Mutating a nanobody against a Bacteroidota histidine kinase

The target is a histidine kinase from Bacteroidota, and the sequence used here may be just one domain of it. The site combines a helical surface, bearing both hydrophobic and charged side chains, with a neighboring loop.

Target sequence: MNTTFLAKRVLIVDDEADICLLLSGLLRRLGYQPTCAHFIEEGRQWLDSQQFDAIFLDLNLPDGLGFDLLPFIKEGQNVAKIIMISAFDGQAERRRATEQGADYFIGKPFTRRSVETALQTIQV

Starting nanobody: DVQLVESGGGLVQAGGSLRLSCAASGFTISDSDMYWGRQAPGKGREWVSGILGIDGRTAYASSVKGRFTISRDNAKNTLYLQMNNLKPEDTALYYCAKLADDYDDISAFDNFAYWGQGTQVTVSS

Folding the sequences together gives this model.
Amino acid sequence: MNTTFLAKRVLIVDDEADICLLLSGLLRRLGYQPTCAHFIEEGRQWLDSQQFDAIFLDLNLPDGLGFDLLPFIKEGQNVAKIIMISAFDGQAERRRATEQGADYFIGKPFTRRSVETALQTIQV
Amino acid sequence: DVQLVESGGGLVQAGGSLRLSCAASGFTISDSDMYWGRQAPGKGREWVSGILGIDGRTAYASSVKGRFTISRDNAKNTLYLQMNNLKPEDTALYYCAKLADDYDDISAFDNFAYWGQGTQVTVSS
């Protein structure tokens, strides 16, 4: 086994395959090691199997709200930074994300720069 | 001067197969994120499939997963879409697209910098 895993691991939980593919490509170009999950349950399985440094978490998922995954992330003594993603970029959604333990919030549609800014801001 | 030229469309009966080609010039296809999209009459553009330049990872829209396969031939600088078990709802103008190197909007594939003219696929019932 190579003892140097220099790339930080990022989990993406988003049911839109094109967004997940594009975000994965961007993260790899920035030097991260992304993994995609398209359902909350798939995201839970990944969190059970390995540690992540950051999580991009879509609010609306086929099997529930992304908020449902937050307690699971926090329960595992996970140090992962949580970036919530939502098509609704209102103050209510931002406040709820902060109250439930998210480290950053990005509205959809989002950009390469908004992703880079989020990662820089949360120091991942 | 990036150029994308699609070919391989046509009229096919339901259940049939077609392979679309996208000949690329002005860039190396294996260095770029490449997509297939389609537009049916009177409808908006729909993302179909993509392949990442960095590692060759692929993804598919749920409506085509299991039936369509994206691939590329780096020696020919050509992107392919193998379409099997075609259905009338697959009828559309199919086009390939390349992201600009400085692509900024990653949540809306319609904002790609480079598009081909498209090739028509018509699936008869």

Residues are numbered sequentially along each chain. All structures are computed, and each effect on binding is a judgment drawn from a prediction model's view of the interface, not a measurement.

At the start, the nanobody's second binding loop, CDR2, lies against target Leu21, Gly25, Arg28 and Arg29, while CDR3 runs along target Pro109 to Arg112. Each variant is made from, and compared with, the best design so far, called the template.

The first variant combines p.Tyr35Ile and p.Gly50Val, and is a poorer predicted binder. Binder Tyr35 rests against target Leu22, whereas isoleucine finds no steady partner. The new Val50 reaches target Asp18 and Leu22, and binder Leu52 trades target Gly25 for Leu22. This packing apparently does not make up for what is lost.

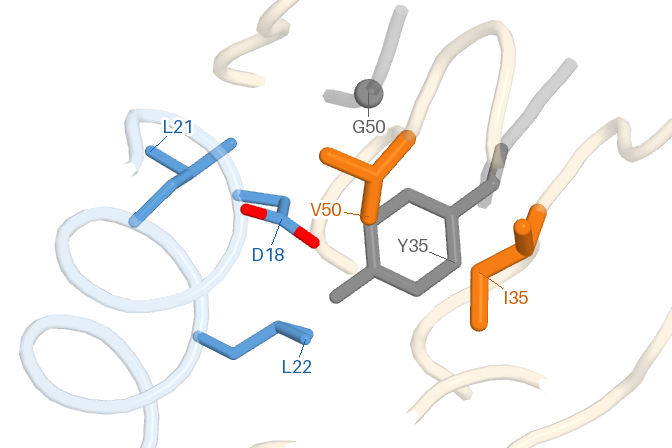
The p.Gly50Val and p.Tyr35Ile mutations, with old side chains in gray, new ones in orange, and target Asp18, Leu21 and Leu22 in blue. Here and below, any dashes link polar atoms that lie close in one sampled model; the text goes by what most predictions agree on, which may be fewer bonds.

Pairing p.Tyr103Trp with p.Ser107Ile is predicted to be harmless, though no improvement. Either ring at binder position 103 only grazes the target. Ile107 gives up serine's contact with target Pro109, adds Leu22 and Thr111, and still hydrogen bonds to the Phe110 backbone. Binder Asp104 also gains a salt bridge to target Arg113, but the template stays.

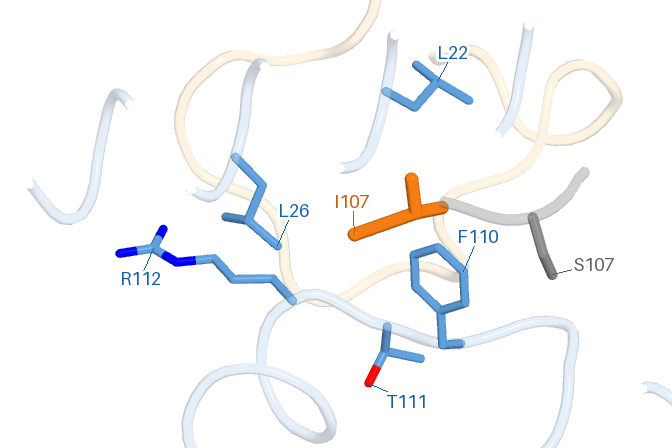
The p.Ser107Ile mutation near target Leu22, Phe110 and Thr111, with the old binder overlaid on the new pose.

Together, p.Leu99Glu and p.Asp104Asn are predicted to destabilize the complex severely. In the template, binder Leu99 brushes target Leu22, and binder Asp104 meets target Thr111 and the Arg112 backbone. The variant cannot be placed reliably, so its contacts are unknown. A charge beside hydrophobic target Leu22 is one possible cost, and losing an acid near target Arg112 is another.

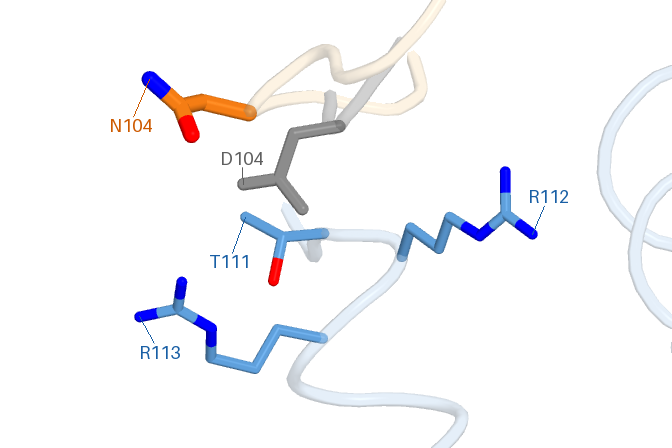
The p.Asp104Asn mutation beside target Thr111, Arg112 and Arg113.

With p.Leu52Ala and p.Tyr103Arg, the nanobody is far less likely to bind, by the model. No trustworthy binding arrangement emerges. Alanine removes most of the side chain that covers target Leu21 and Gly25, while arginine brings positive charge near target Arg112, which tyrosine only skims. Either could be responsible.

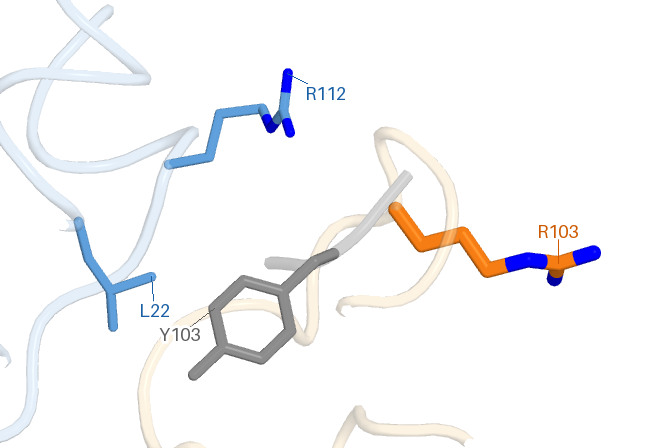
The p.Tyr103Arg mutation, laid onto the template's pose near target Leu22 and Arg112.

Next come p.Ile54Asp and p.Ile106Leu, which are predicted to be harmful. Binder Ile54 lies against target Arg28 and Arg29, and aspartate holds neither despite its complementary charge. Binder Ile106 contacts target Leu23, Phe110 and Thr111, but leucine keeps only Phe110 and loses the backbone hydrogen bond to it. Side-chain shape may matter at both positions.

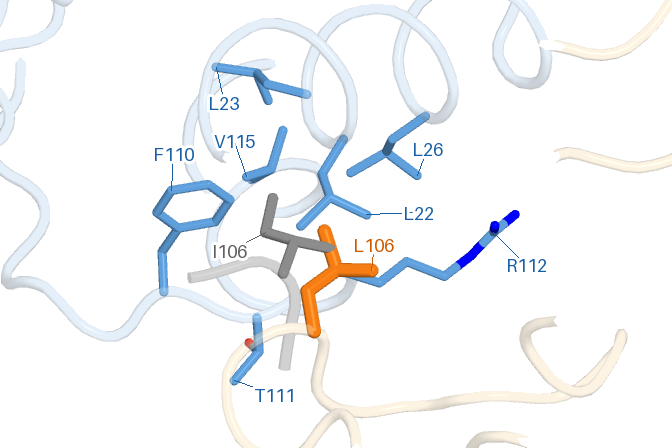
The p.Ile106Leu mutation among target Leu22, Leu23, Phe110 and Thr111.

A variant carrying p.Asp101Trp and p.Ser107Val is expected to bind about as well as the template. Trp101 reaches target Leu26, where aspartate has no steady contact, and Val107 settles against target Leu22, Phe110 and Thr111, much as isoleucine does. Extra contacts need not improve a prediction, and neither mutation is kept.

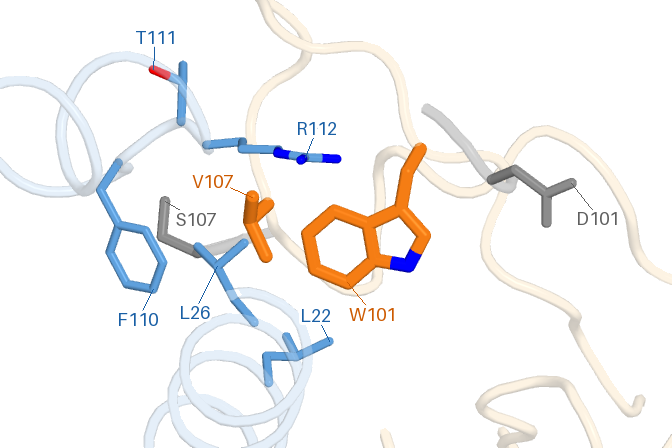
The p.Ser107Val and p.Asp101Trp mutations near target Leu22, Leu26 and Phe110, with the old binder overlaid on the new pose.

Introducing p.Asp31Gln and p.Arg57Gln leaves predicted binding essentially unchanged. Binder position 31 has no lasting target contact either way. Gln57 preserves arginine's packing against target Leu21 and removes a positive charge near target Arg28, which suggests that repulsion is not a major burden. The template stays.

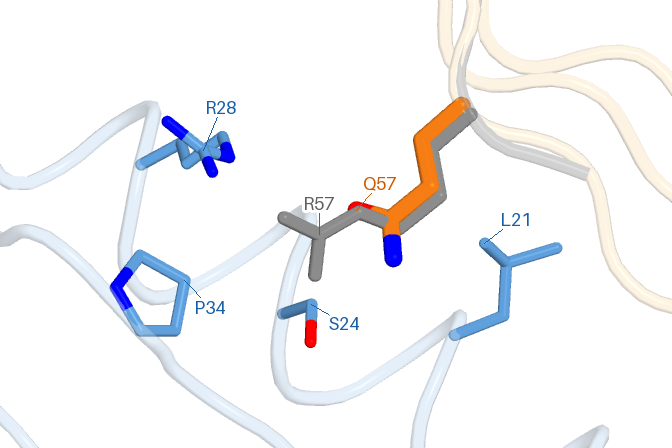
The p.Arg57Gln mutation with target Leu21, Ser24, Arg28 and Pro34.

The combination of p.Ala108Pro and p.Phe112Leu is a better predicted binder and becomes the template. Unlike alanine, Pro108 sits steadily against target Asp18 and Ile19, while binder position 112 stays out of contact. Binder Arg57 also gains packing against target Ser24 and a hydrogen bond to the target's Pro34 backbone. Proline may both fill space and stiffen CDR3, although its effect is not isolated.

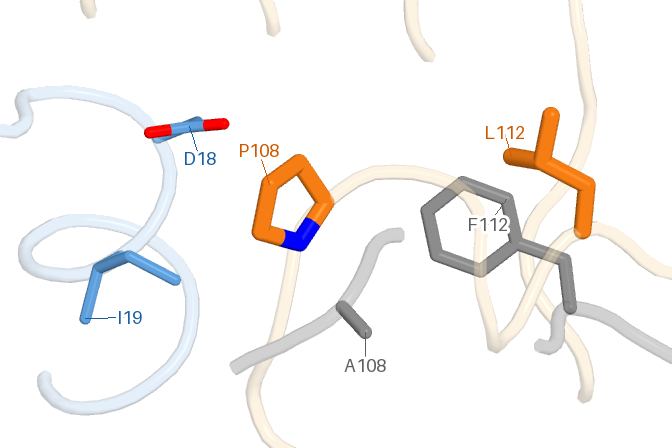
The p.Ala108Pro and p.Phe112Leu mutations, shown with target Asp18 and Ile19.

Adding p.Tyr103Gln and p.Ile106Met gives a much poorer predicted binder. In the new template, Tyr103 touches target Leu22 and hydrogen bonds to target Arg29, while binder Ile106 nestles among target Leu22, Leu23, Leu26 and Phe110. Both replacements make only glancing contact, and binder Arg57 loses target Ser24 and Pro34. These flexible side chains may anchor CDR3 less well.

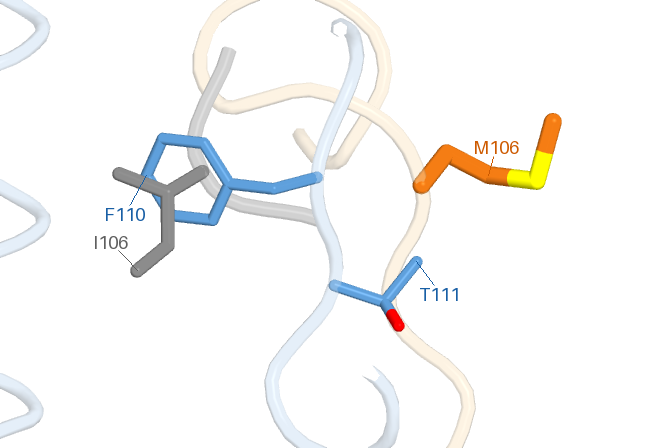
The p.Ile106Met mutation near target Phe110 and Thr111, with the old binder overlaid on the new pose.

The variant with p.Ile54Leu and p.Arg57Gly is expected to be a far weaker binder. The model finds no convincing placement for it. Glycine has no side chain to replace arginine's contacts with target Leu21, Ser24 and Pro34, and leucine reshapes the surface facing target Arg28 and Arg29, so CDR2 may be undermined in both places.

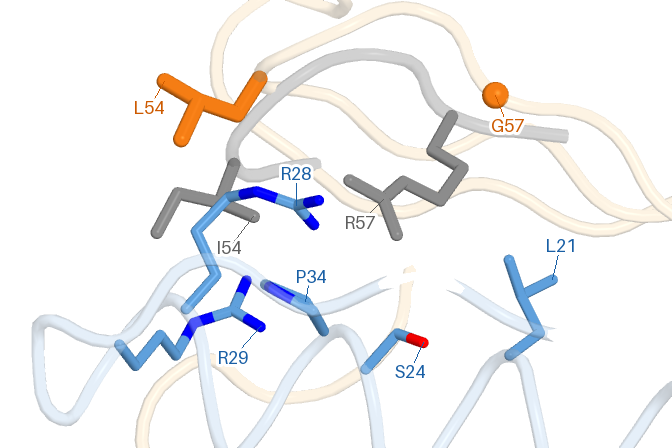
The p.Arg57Gly and p.Ile54Leu mutations near target Leu21, Ser24, Arg28 and Arg29.

Combining p.Asp33Tyr with p.Thr58Met is predicted to be very harmful. The geometry of the complex becomes uncertain. Binder Asp33 forms a salt bridge with target Arg29 that tyrosine cannot make, whereas binder Thr58 hardly reaches target Leu21. The lost charge pair is the more obvious suspect, though unproven.

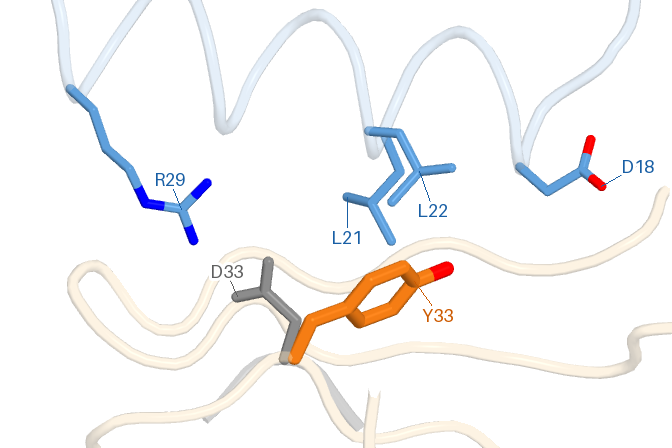
The p.Asp33Tyr mutation, laid onto the template's pose near target Leu21, Leu22 and Arg29.

With p.Arg57Asp and p.Asp104Glu, the design is about as likely to bind as before, by the model. Asp57 keeps target Leu21 but loses Ser24 and Pro34. The longer Glu104 retains the backbone hydrogen bond to target Arg112 and adds hydrogen bonding to target Thr111 and a salt bridge to Arg113. Gains and losses may cancel, and the template stays.

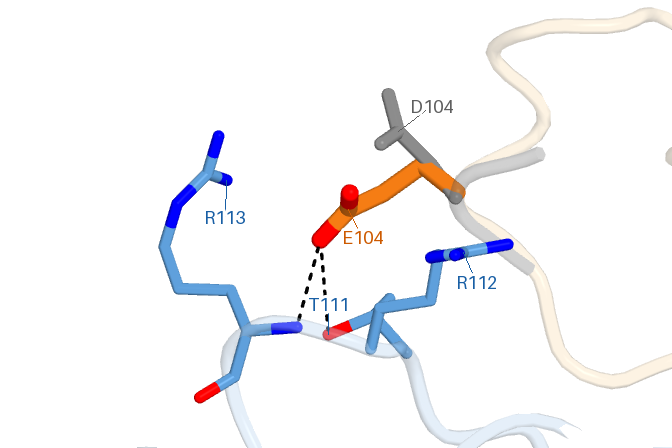
The p.Asp104Glu mutation beside target Thr111, Arg112 and Arg113.

Pairing p.Asp104Glu with p.Asp105Tyr is predicted to stabilize the complex, and both mutations join the template. Each new side chain lies against target Thr111, which binder Asp105 only brushes. The backbone bond to target Arg112 persists, though binder Tyr35 leaves target Leu22. Better coverage of target Thr111 plausibly explains the gain.

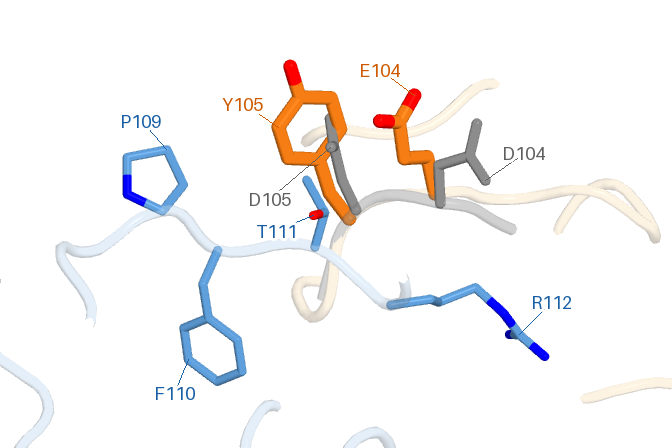
The p.Asp104Glu and p.Asp105Tyr mutations along target Pro109 to Arg112.

Making p.Arg57Leu and p.Tyr105Gln yields a far poorer predicted binder. Leu57 still covers target Leu21, but its side chain cannot hydrogen bond to target Ser24 or Pro34. Gln105 merely skims the target loop where tyrosine rests on Thr111. Both ends of the interface appear to suffer.

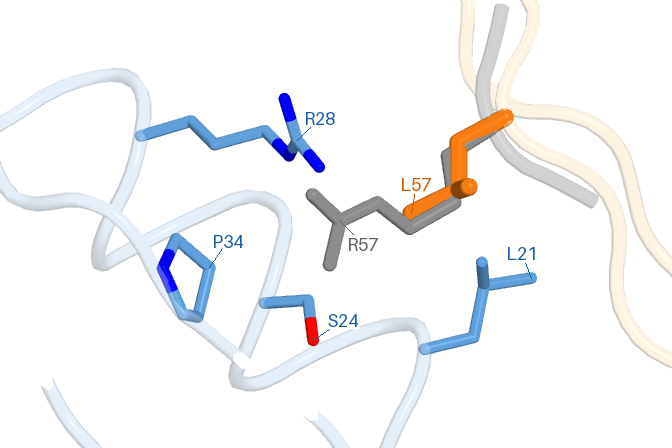
The p.Arg57Leu mutation with target Leu21, Ser24, Arg28 and Pro34.

The mutations p.Gly50Ala and p.Ile54Val are predicted to destabilize the complex greatly. Ala50, like glycine, scarcely meets target Leu21. Val54 loses steady contact with target Arg28 and Arg29, perhaps because it is a carbon short. Nearby, binder Leu52 leaves target Gly25, and binder Arg57 swaps packing on target Leu21 for Arg28.

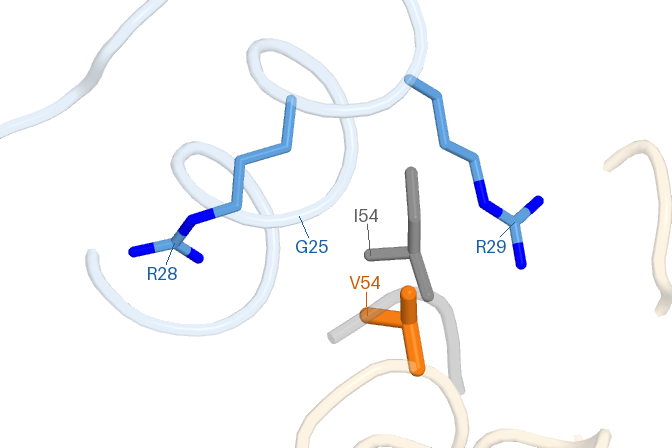
The p.Ile54Val mutation facing target Gly25, Arg28 and Arg29.

A variant with p.Arg57Asp and p.Asp102Asn is expected to be a weaker binder. Asn102 gains a hydrogen bond to target Arg112, where aspartate has no steady contact, but binder Tyr103 loses its packing there. Asp57 again gives up target Ser24 and Pro34, this time apparently without enough compensation.

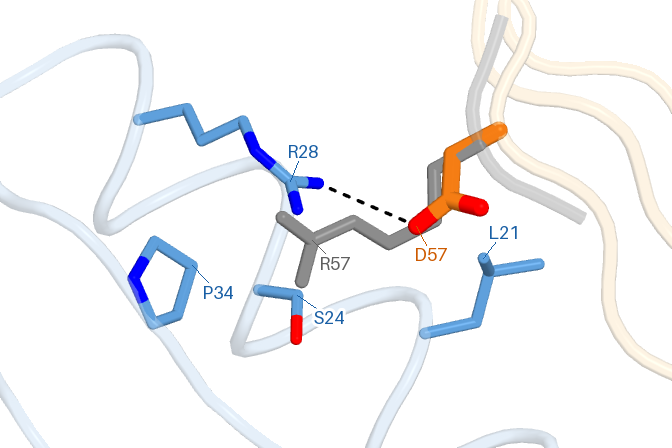
The p.Arg57Asp mutation with target Leu21, Ser24, Arg28 and Pro34.

Introducing p.Ile51Leu and p.Ile54Leu makes binding less likely, by the model. Binder position 51 still grazes target Leu21, and Leu54 still lies against target Arg28 and Arg29. Binder Ile106 loses a contact with target Ile19, but otherwise the contacts offer little explanation.

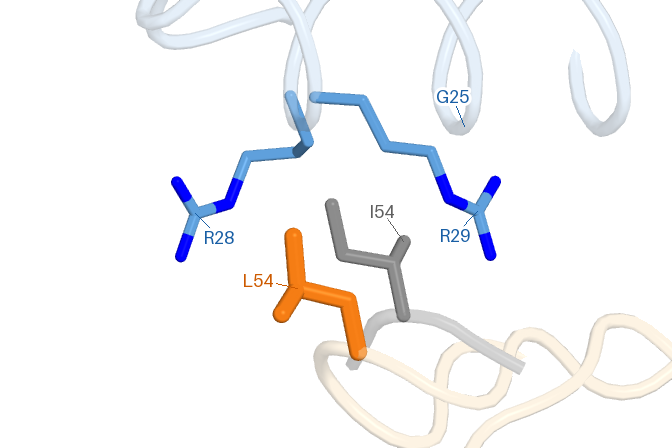
The p.Ile54Leu mutation facing target Gly25, Arg28 and Arg29.

Together, p.Tyr103Phe and p.Ser107Gly are predicted to be harmful. Phe103 hydrogen bonds to target Arg112 through its backbone, in place of tyrosine's packing. Binder position 107 has only slight contact either way, and binder Ile106 again loses target Ile19. Glycine may make this stretch of CDR3 too flexible.

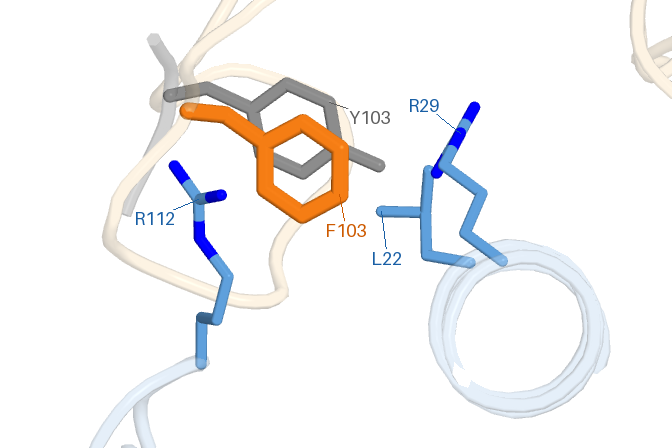
The p.Tyr103Phe mutation near target Leu22, Arg29 and Arg112.

The best design overall carries p.Asp104Glu, p.Asp105Tyr, p.Ala108Pro and p.Phe112Leu. It is a far better predicted binder than the start, with a confidently modelled interface.

Final nanobody: DVQLVESGGGLVQAGGSLRLSCAASGFTISDSDMYWGRQAPGKGREWVSGILGIDGRTAYASSVKGRFTISRDNAKNTLYLQMNNLKPEDTALYYCAKLADDYEYISPFDNLAYWGQGTQVTVSS

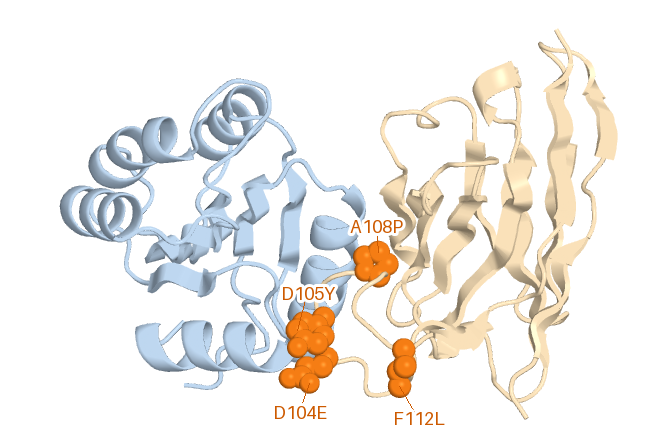
The whole final complex, with the target in pale blue, the binder in pale orange and the side chains that differ from the start as orange spheres.

The predictions favor a binder that holds both the target's helix and its neighboring loop. On the helix, they favor acids at binder positions 33 and 55, paired with target Arg29 and Arg28 respectively. Hydrophobic packing accompanies them: binder Trp47 on target Ala17 and Asp18, binder Leu52 and Ala59 on target Leu21, and binder Ile54 against those same arginines. Binder position 57 seems to suit a long hydrogen bond donor that reaches target Ser24 and Pro34, although glutamine and aspartate are each tolerated in one setting.

In CDR3, the favored anchor is Ile106, tucked among target Ile19, Leu22, Leu23 and Phe110. Backbone hydrogen bonds tie this loop to target Phe110 and Arg112. Around the anchor, the model prefers glutamate at 104 and tyrosine at 105 over target Thr111, and proline at 108 against target Asp18.

Because the mutations come in pairs, blame for any one remains tentative. Still, the predictions argue against replacing binder Ile54 or Ile106, even with close relatives, and against removing the binder's acid at 33, shrinking Leu52, charging position 99 or giving up the aromatic ring at 103. They favor preserving the fit of these side chains while extending the packing around them.